Designing a minibinder against a GIT1 C-terminal domain

The problem at this site was how to cover a largely nonpolar helical surface, where small alanines lay among bulkier hydrophobic side chains, while also accommodating a positively charged arginine and lysine. The target was the ARF GTPase-activating protein GIT1 C-terminal domain-containing protein of Brugia timori.

Target sequence: MVAILISRILTIIPEERRTPAVETCLQRMSDSTVILSAKCNAPTFSVNDTCAAAFAVANSAKQLLVNVHQF

Starting 94-residue minibinder: SEEEAVEEVEEEIEEVLEGEDKKIAKKIWKKGKKTNGDFAKKIAKVAKQAKKDPTEPKDFGIEEFVLSGIKTPDDIKLALEMILTVVLIVLKSN

Modelled complex:
Amino acid sequence: MVAILISRILTIIPEERRTPAVETCLQRMSDSTVILSAKCNAPTFSVNDTCAAAFAVANSAKQLLVNVHQF
Amino acid sequence: SEEEAVEEVEEEIEEVLEGEDKKIAKKIWKKGKKTNGDFAKKIAKVAKQAKKDPTEPKDFGIEEFVLSGIKTPDDIKLALEMILTVVLIVLKSN
């Protein structure tokens, strides 16, 4: 359900709040989600790699909150 | 209390989210509470802080979660799904 939640987050951000900083956070979050999916579906599970991808998604989401509410 | 914070997230799911978002969030949080109760309490506290001051959210602690033991891909995804649900709630609330 990660991809579904990411899609909903992307959809609900109003256009007037889509500054370059917000767009960067959204792009990083999307890119990190692709990496996470690849790590989760890999033939060999790497806990460290999968966690790093999940952390990147979570950190991008945190930065999104900061940048969306900044003005 | 931590138990009170978790209940508040569940109330926000019912009150703030609609349609498929609500259904997905309820499923995620029900499973997360059962599987990762201590992490659920931590994320609920972060959610409460983020609603008060969305410009300064605390770290979600996913790195600490992984270091706490052996995790499967599904465990890591569930932890992230709980975090993203909170992010969605905060965005819709503000």

Every structure and every effect on binding was computed, not measured. Each design was built on and compared with the parent, meaning the best design up to that point.

1. F60H/L84A was predicted to be strongly deleterious. The binder's loop residue Phe60 had rested on target Ala58 and Lys62, and its Leu84, in helix 5, on target Leu5, Ile6 and Ile9. No reliable complex emerged. Both substitutions removed hydrophobic surface, so either could have been responsible.

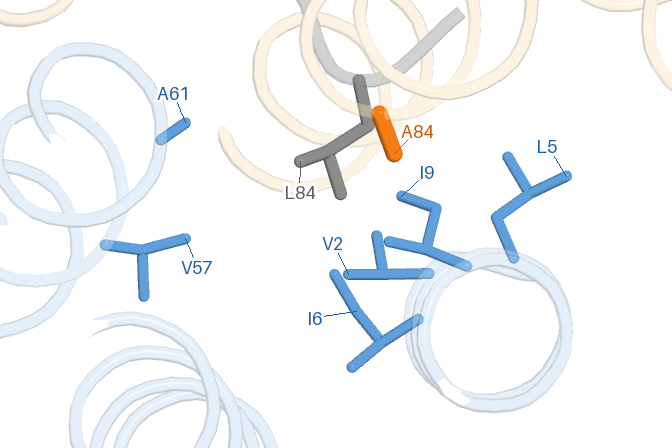
L84A is shown near target Leu5, Ile6 and Ile9, with the old side chain gray, the new one orange and target residues blue. The close-ups each come from a single predicted structure, whose polar contacts are dashed; the discussion ignores those that don't recur across predictions.

2. With L91Q, the modelled interface deteriorated. Leucine at this helix 5 position had reached target Ile9, Ile12, Ile13, Leu65 and Val68, whereas glutamine kept only Ile12 and Leu65. A polar amide probably suited this hydrocarbon patch poorly.

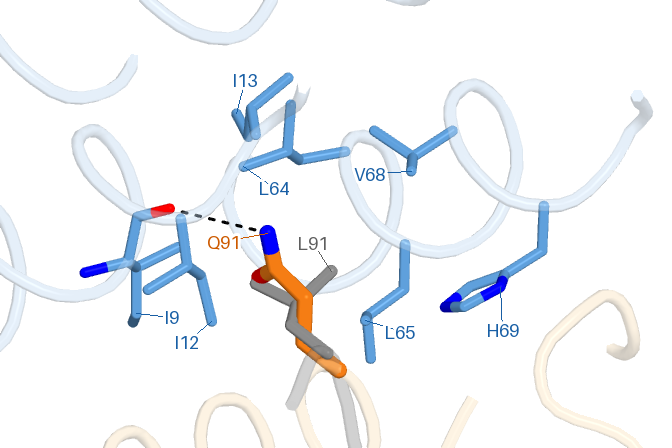
L91Q is shown with target Ile9, Ile12, Ile13, Leu65 and Val68.

3. P57E/P73W made the modelled interface deteriorate sharply. The binder's new loop glutamate formed a salt bridge with target Lys62, and its tryptophan, in helix 5, added target Leu36 and Thr50 to the proline's Cys40 and Phe45. However, binder Ile76 lost target Phe45 and Thr50. The indole may have crowded out its neighbor, although losing binder Pro57 could also have mattered.

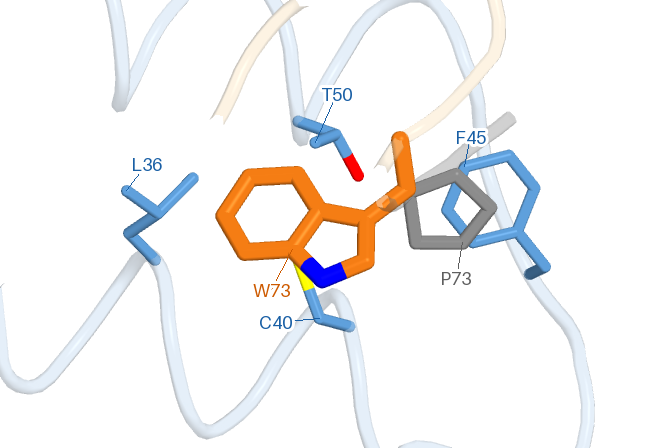
P73W is shown with target Leu36, Cys40, Phe45 and Thr50.

4. L84E was predicted to be deleterious. Glutamate touched target Ala3 and Leu5 but gave up the leucine's contacts with Ile6 and Ile9. Stripping water from a carboxylate in such nonpolar surroundings was a likely cost.

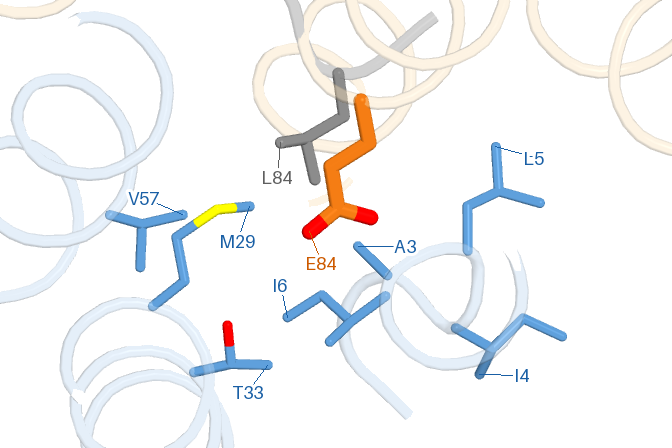
L84E is shown with target Ala3, Leu5 and Ile6.

5. The prediction for P57K/E81L was also deleterious. Binder Lys57 kept target Val66 but lost Lys62, perhaps through charge repulsion or a looser loop. In helix 5, leucine met target Met1, Val2 and Leu5, just as glutamate had. The two effects could not be separated.

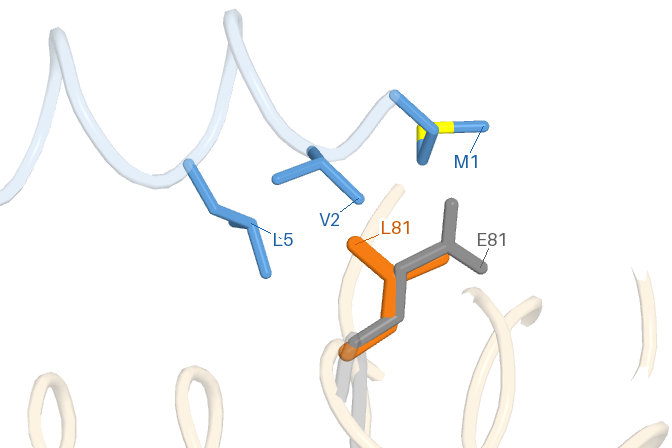
E81L is shown with target Met1, Val2 and Leu5.

6. With E56Q, the modelled interface improved, and this design became the parent. Neither side chain at this loop position made a lasting contact with the target, and elsewhere binder Ile76 lost target Phe45. A negative charge had gone, but the contacts did not explain the gain.

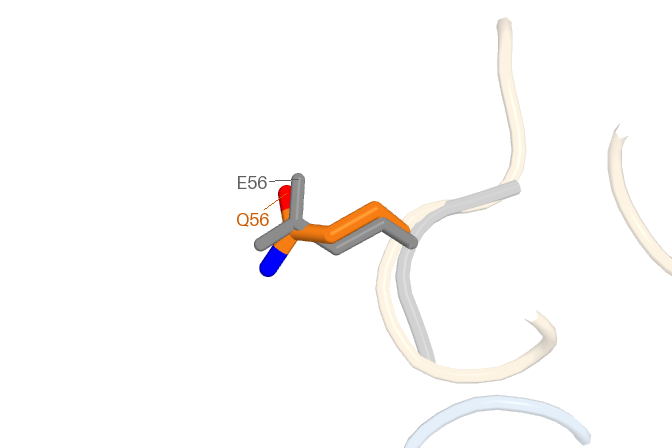
E56Q is shown with no target residue near enough to draw.

7. T72I/T85W was predicted to be deleterious. Binder loop position 72 only grazed target Phe45, before and after. In helix 5, tryptophan settled against target Leu5, which threonine had only brushed, but binder Val87 and Leu91 both lost target Ile9. The added bulk may have shifted the helix.

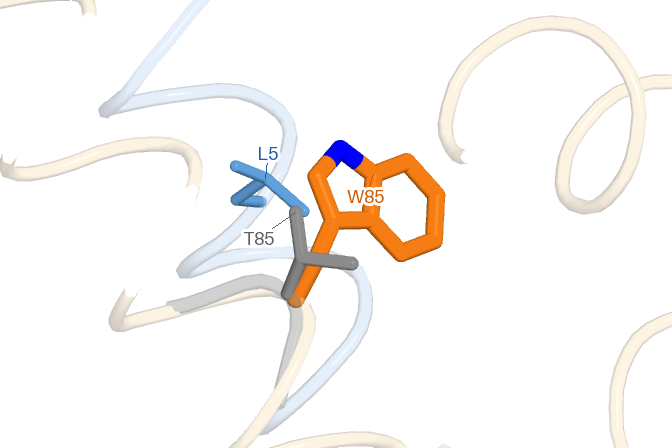
T85W is shown with target Leu5.

8. A5L was predicted to be beneficial and was carried forward alongside E56Q. This helix 1 position did not engage the target with either residue, although binder Asn94 gained a hydrogen bond to target His69. Any effect of the larger side chain was presumably indirect.

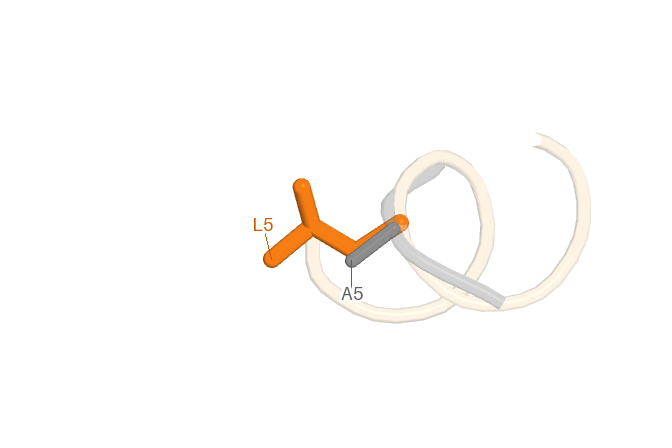
A5L is shown with no target residue near enough to draw.

9. Under K71V/I76W, the modelled interface deteriorated greatly. Binder loop position 71 stayed at the fringe of the site. In helix 5, isoleucine had touched target Thr50, and tryptophan added Phe45, Cys51 and Ala54. Meanwhile binder Glu63 and Val66 lost target Cys51, and binder Leu80 lost target Ala54, suggesting that the ring took space its neighbors already used.

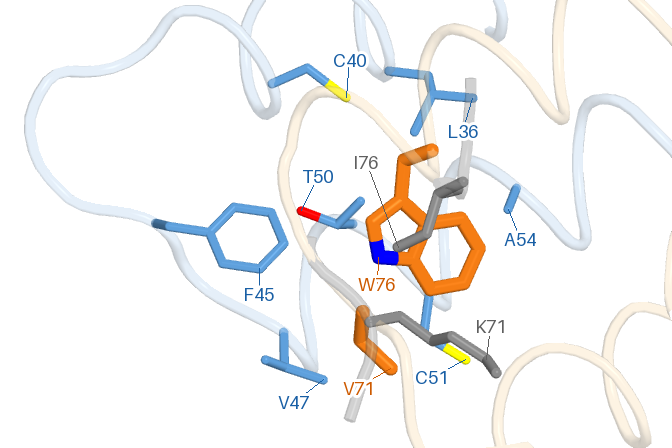
K71V/I76W is shown with target Phe45, Val47, Thr50, Cys51 and Ala54.

10. K58M was predicted to be highly deleterious. Methionine lay against target Lys62, which the loop's lysine had scarcely reached, but binder Pro57 came away from target Lys62 and Val66. Removing a like charge apparently did not make up for disturbing the loop.

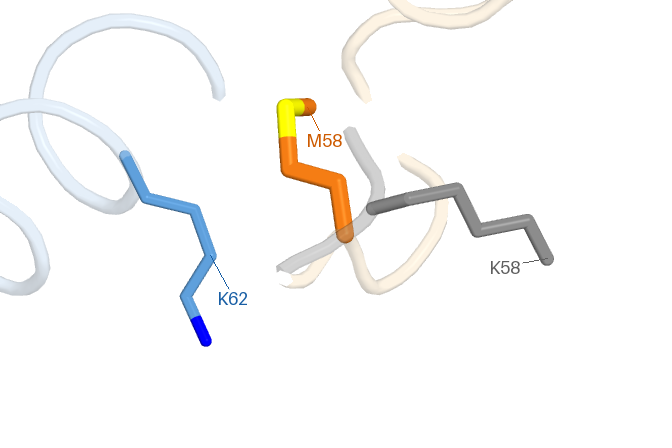
K58M is shown with target Lys62.

11. K27I/L84K improved the modelled interface, and both substitutions passed into the parent. In helix 2, binder Ile27 reached target Val2, where lysine had made no regular contact. Binder Lys84 kept target Ile9, exchanged Leu5, Ile6 and Val57 for Ile4 and Met29, and hydrogen-bonded to the Ile4 backbone. Binder Ile24 and Ile28 also picked up target Val2 and Ile4, respectively. Unlike alanine or glutamate, lysine offered a long hydrocarbon stem ending in a hydrogen-bond donor, which may have suited the target's N-terminal loop. Neither substitution was tested alone, so the credit belonged to the pair.

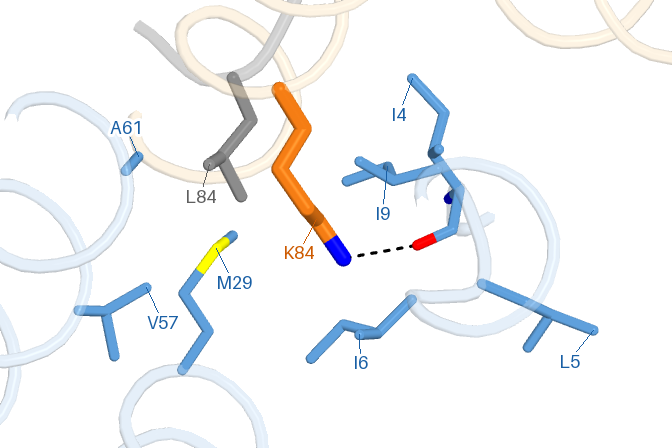
L84K is shown with target Ile4, Leu5, Ile9 and Met29.

12. E81Y was predicted to be severely deleterious. In this parent, the glutamate had touched target Ala3 and hydrogen-bonded to the backbone of Ile4. With tyrosine, the binder could not be placed with confidence, possibly because a bulky ring could not reproduce that bond.

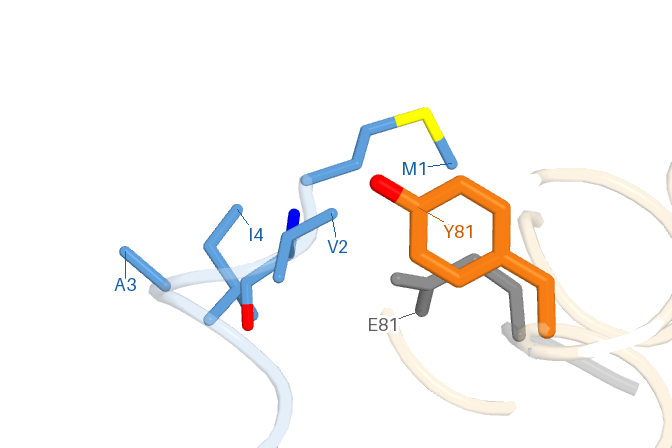
E81Y is shown with target Met1, Val2, Ala3 and Ile4.

13. After P57A, the modelled interface deteriorated drastically. Proline had nestled against target Lys62, Leu65 and Val66, and alanine left the binding mode uncertain. The ring probably supplied both packing and loop rigidity, consistent with the setbacks in designs 3 and 5.

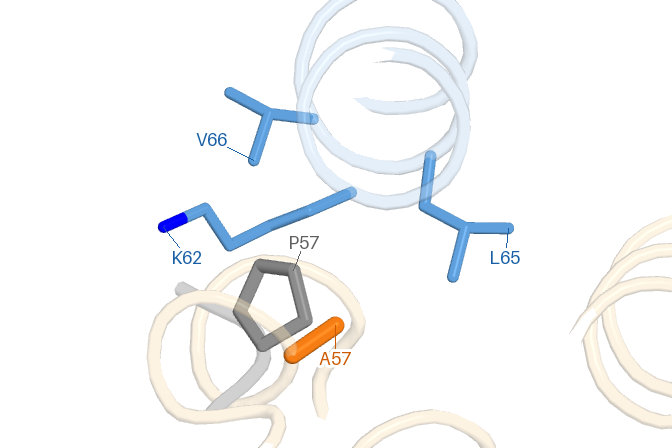
P57A is shown with target Lys62, Leu65 and Val66.

14. For K77N, the prediction was strongly deleterious. This helix 5 lysine had stretched along target Met1 and Cys40. Asparagine, shorter and with little hydrocarbon, may have been unable to do so, but there was no dependable complex to inspect.

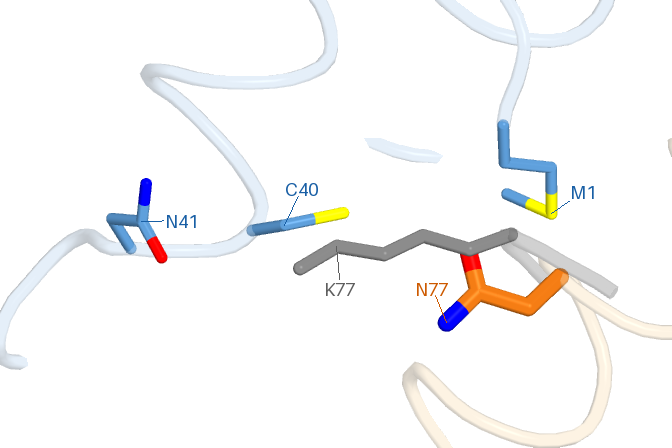
K77N is shown with target Met1, Cys40 and Asn41.

15. I28Y/K77W caused a large deterioration of the modelled interface. Tryptophan retained target Met1 and Cys40 and added Leu36, but tyrosine, in helix 2, lost the isoleucine's contact with target Ile4. Binder Ile24 and Ile27 also left target Val2, so the release of the target's N-terminus was a plausible cause, whichever substitution drove it.

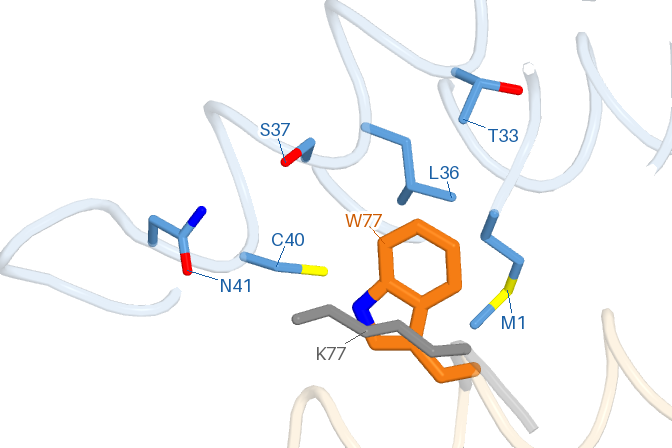
K77W is shown with target Met1, Leu36 and Cys40.

16. I28V/E81K was likewise predicted to be very deleterious, and it yielded no convincing bound arrangement. Both original residues had engaged target Ile4, isoleucine by packing and glutamate by a hydrogen bond to its backbone. Shortening one and reversing the charge of the other may have undone that grip.

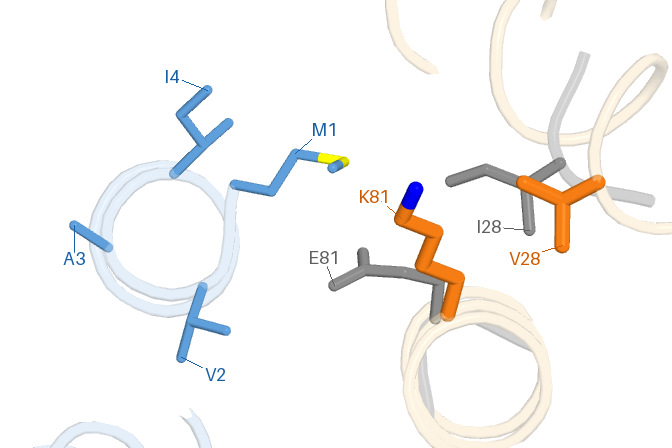
I28V/E81K is shown with target Met1, Val2, Ala3 and Ile4.

17. With I76F, the modelled interface deteriorated steeply. Like tryptophan before it, phenylalanine reached beyond target Thr50 to Phe45, Cys51 and Ala54, and binder Glu63 again lost target Cys51. Binder Ile62 also lost target Ala58. Tested alone, an aromatic ring still seemed too large here.

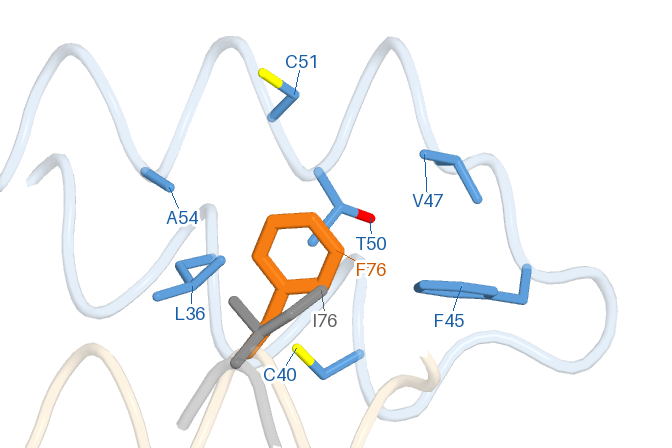
I76F is shown with target Phe45, Thr50, Cys51 and Ala54.

18. D21S was predicted to be strongly deleterious. The helix 2 aspartate had formed a salt bridge with target Arg8, which serine could only touch. Binder Ile24 and Ile27 lost target Val2, and binder Ile28 traded target Ile4 for Leu5. The charge pair had probably helped to position the helix.

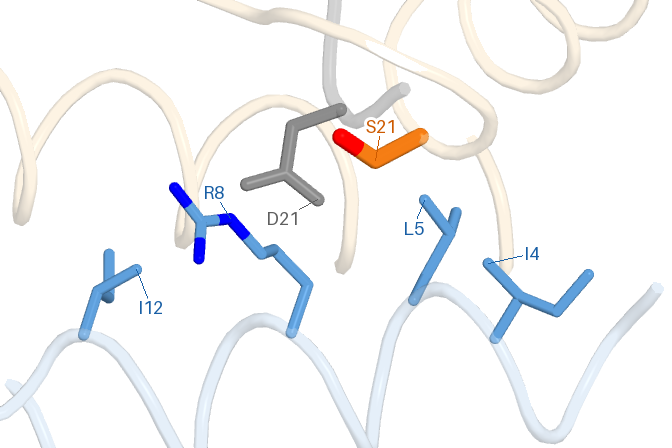
D21S is shown with target Ile4, Leu5, Arg8 and Ile12.

19. T85Y made the modelled interface deteriorate greatly. Threonine had skimmed target Ile4, whereas tyrosine leaned on Leu5, and the binder's helix 2 isoleucines lost target Val2 and Ile4. As in design 7, an aromatic ring here appeared to gain a local contact at the expense of others.

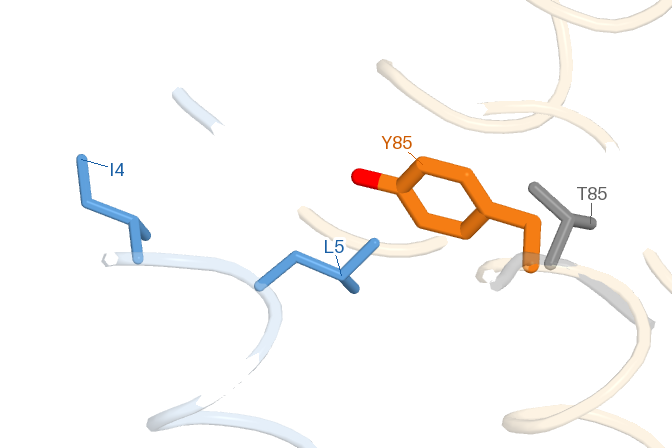
T85Y is shown with target Ile4 and Leu5.

The best overall was design 11, which carried A5L/K27I/E56Q/L84K. Its interface was modelled with confidence and was predicted to be far better than that of the starting design.

Final sequence: SEEELVEEVEEEIEEVLEGEDKKIAKIIWKKGKKTNGDFAKKIAKVAKQAKKDPTQPKDFGIEEFVLSGIKTPDDIKLALEMIKTVVLIVLKSN

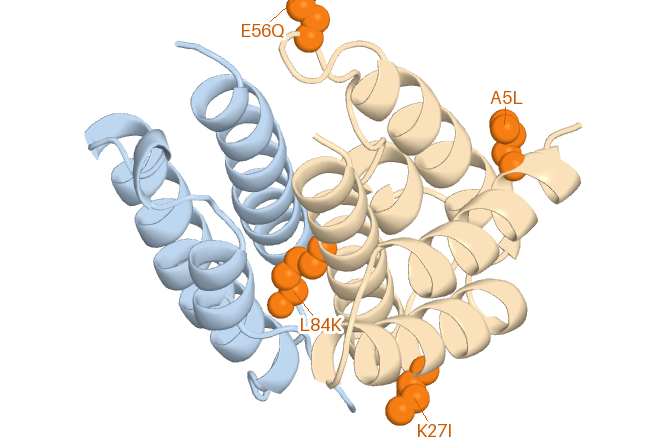
The final complex is shown with the target pale blue, the binder pale orange and the side chains that differ from the start as orange spheres.

The predictions favored an aliphatic face on binder helix 5, with Ile76 against target Thr50, Leu80 over target Ala54 and Val57, and Leu88 and Leu91 around target Ile12. Beside it, they favored binder Pro57 against target Lys62, Leu65 and Val66, with binder Phe60 covering target Ala58.

Around the target's N-terminus, they favored mixed chemistry: the binder's Ile24, Ile27 and Ile28 for packing, its long Lys77 along target Met1, its Glu81 and Lys84 hydrogen-bonded to the backbone of target Ile4, and its Asp21 paired with target Arg8. They disfavored aromatic rings at binder positions 76, 81 and 85, glutamate at 84, asparagine at 77, glutamine at 91, methionine at 58, and the loss of Pro57 or Asp21. Larger side chains often added contacts of their own while their neighbors lost others, and the predictions favored preserving the fit of the whole interface.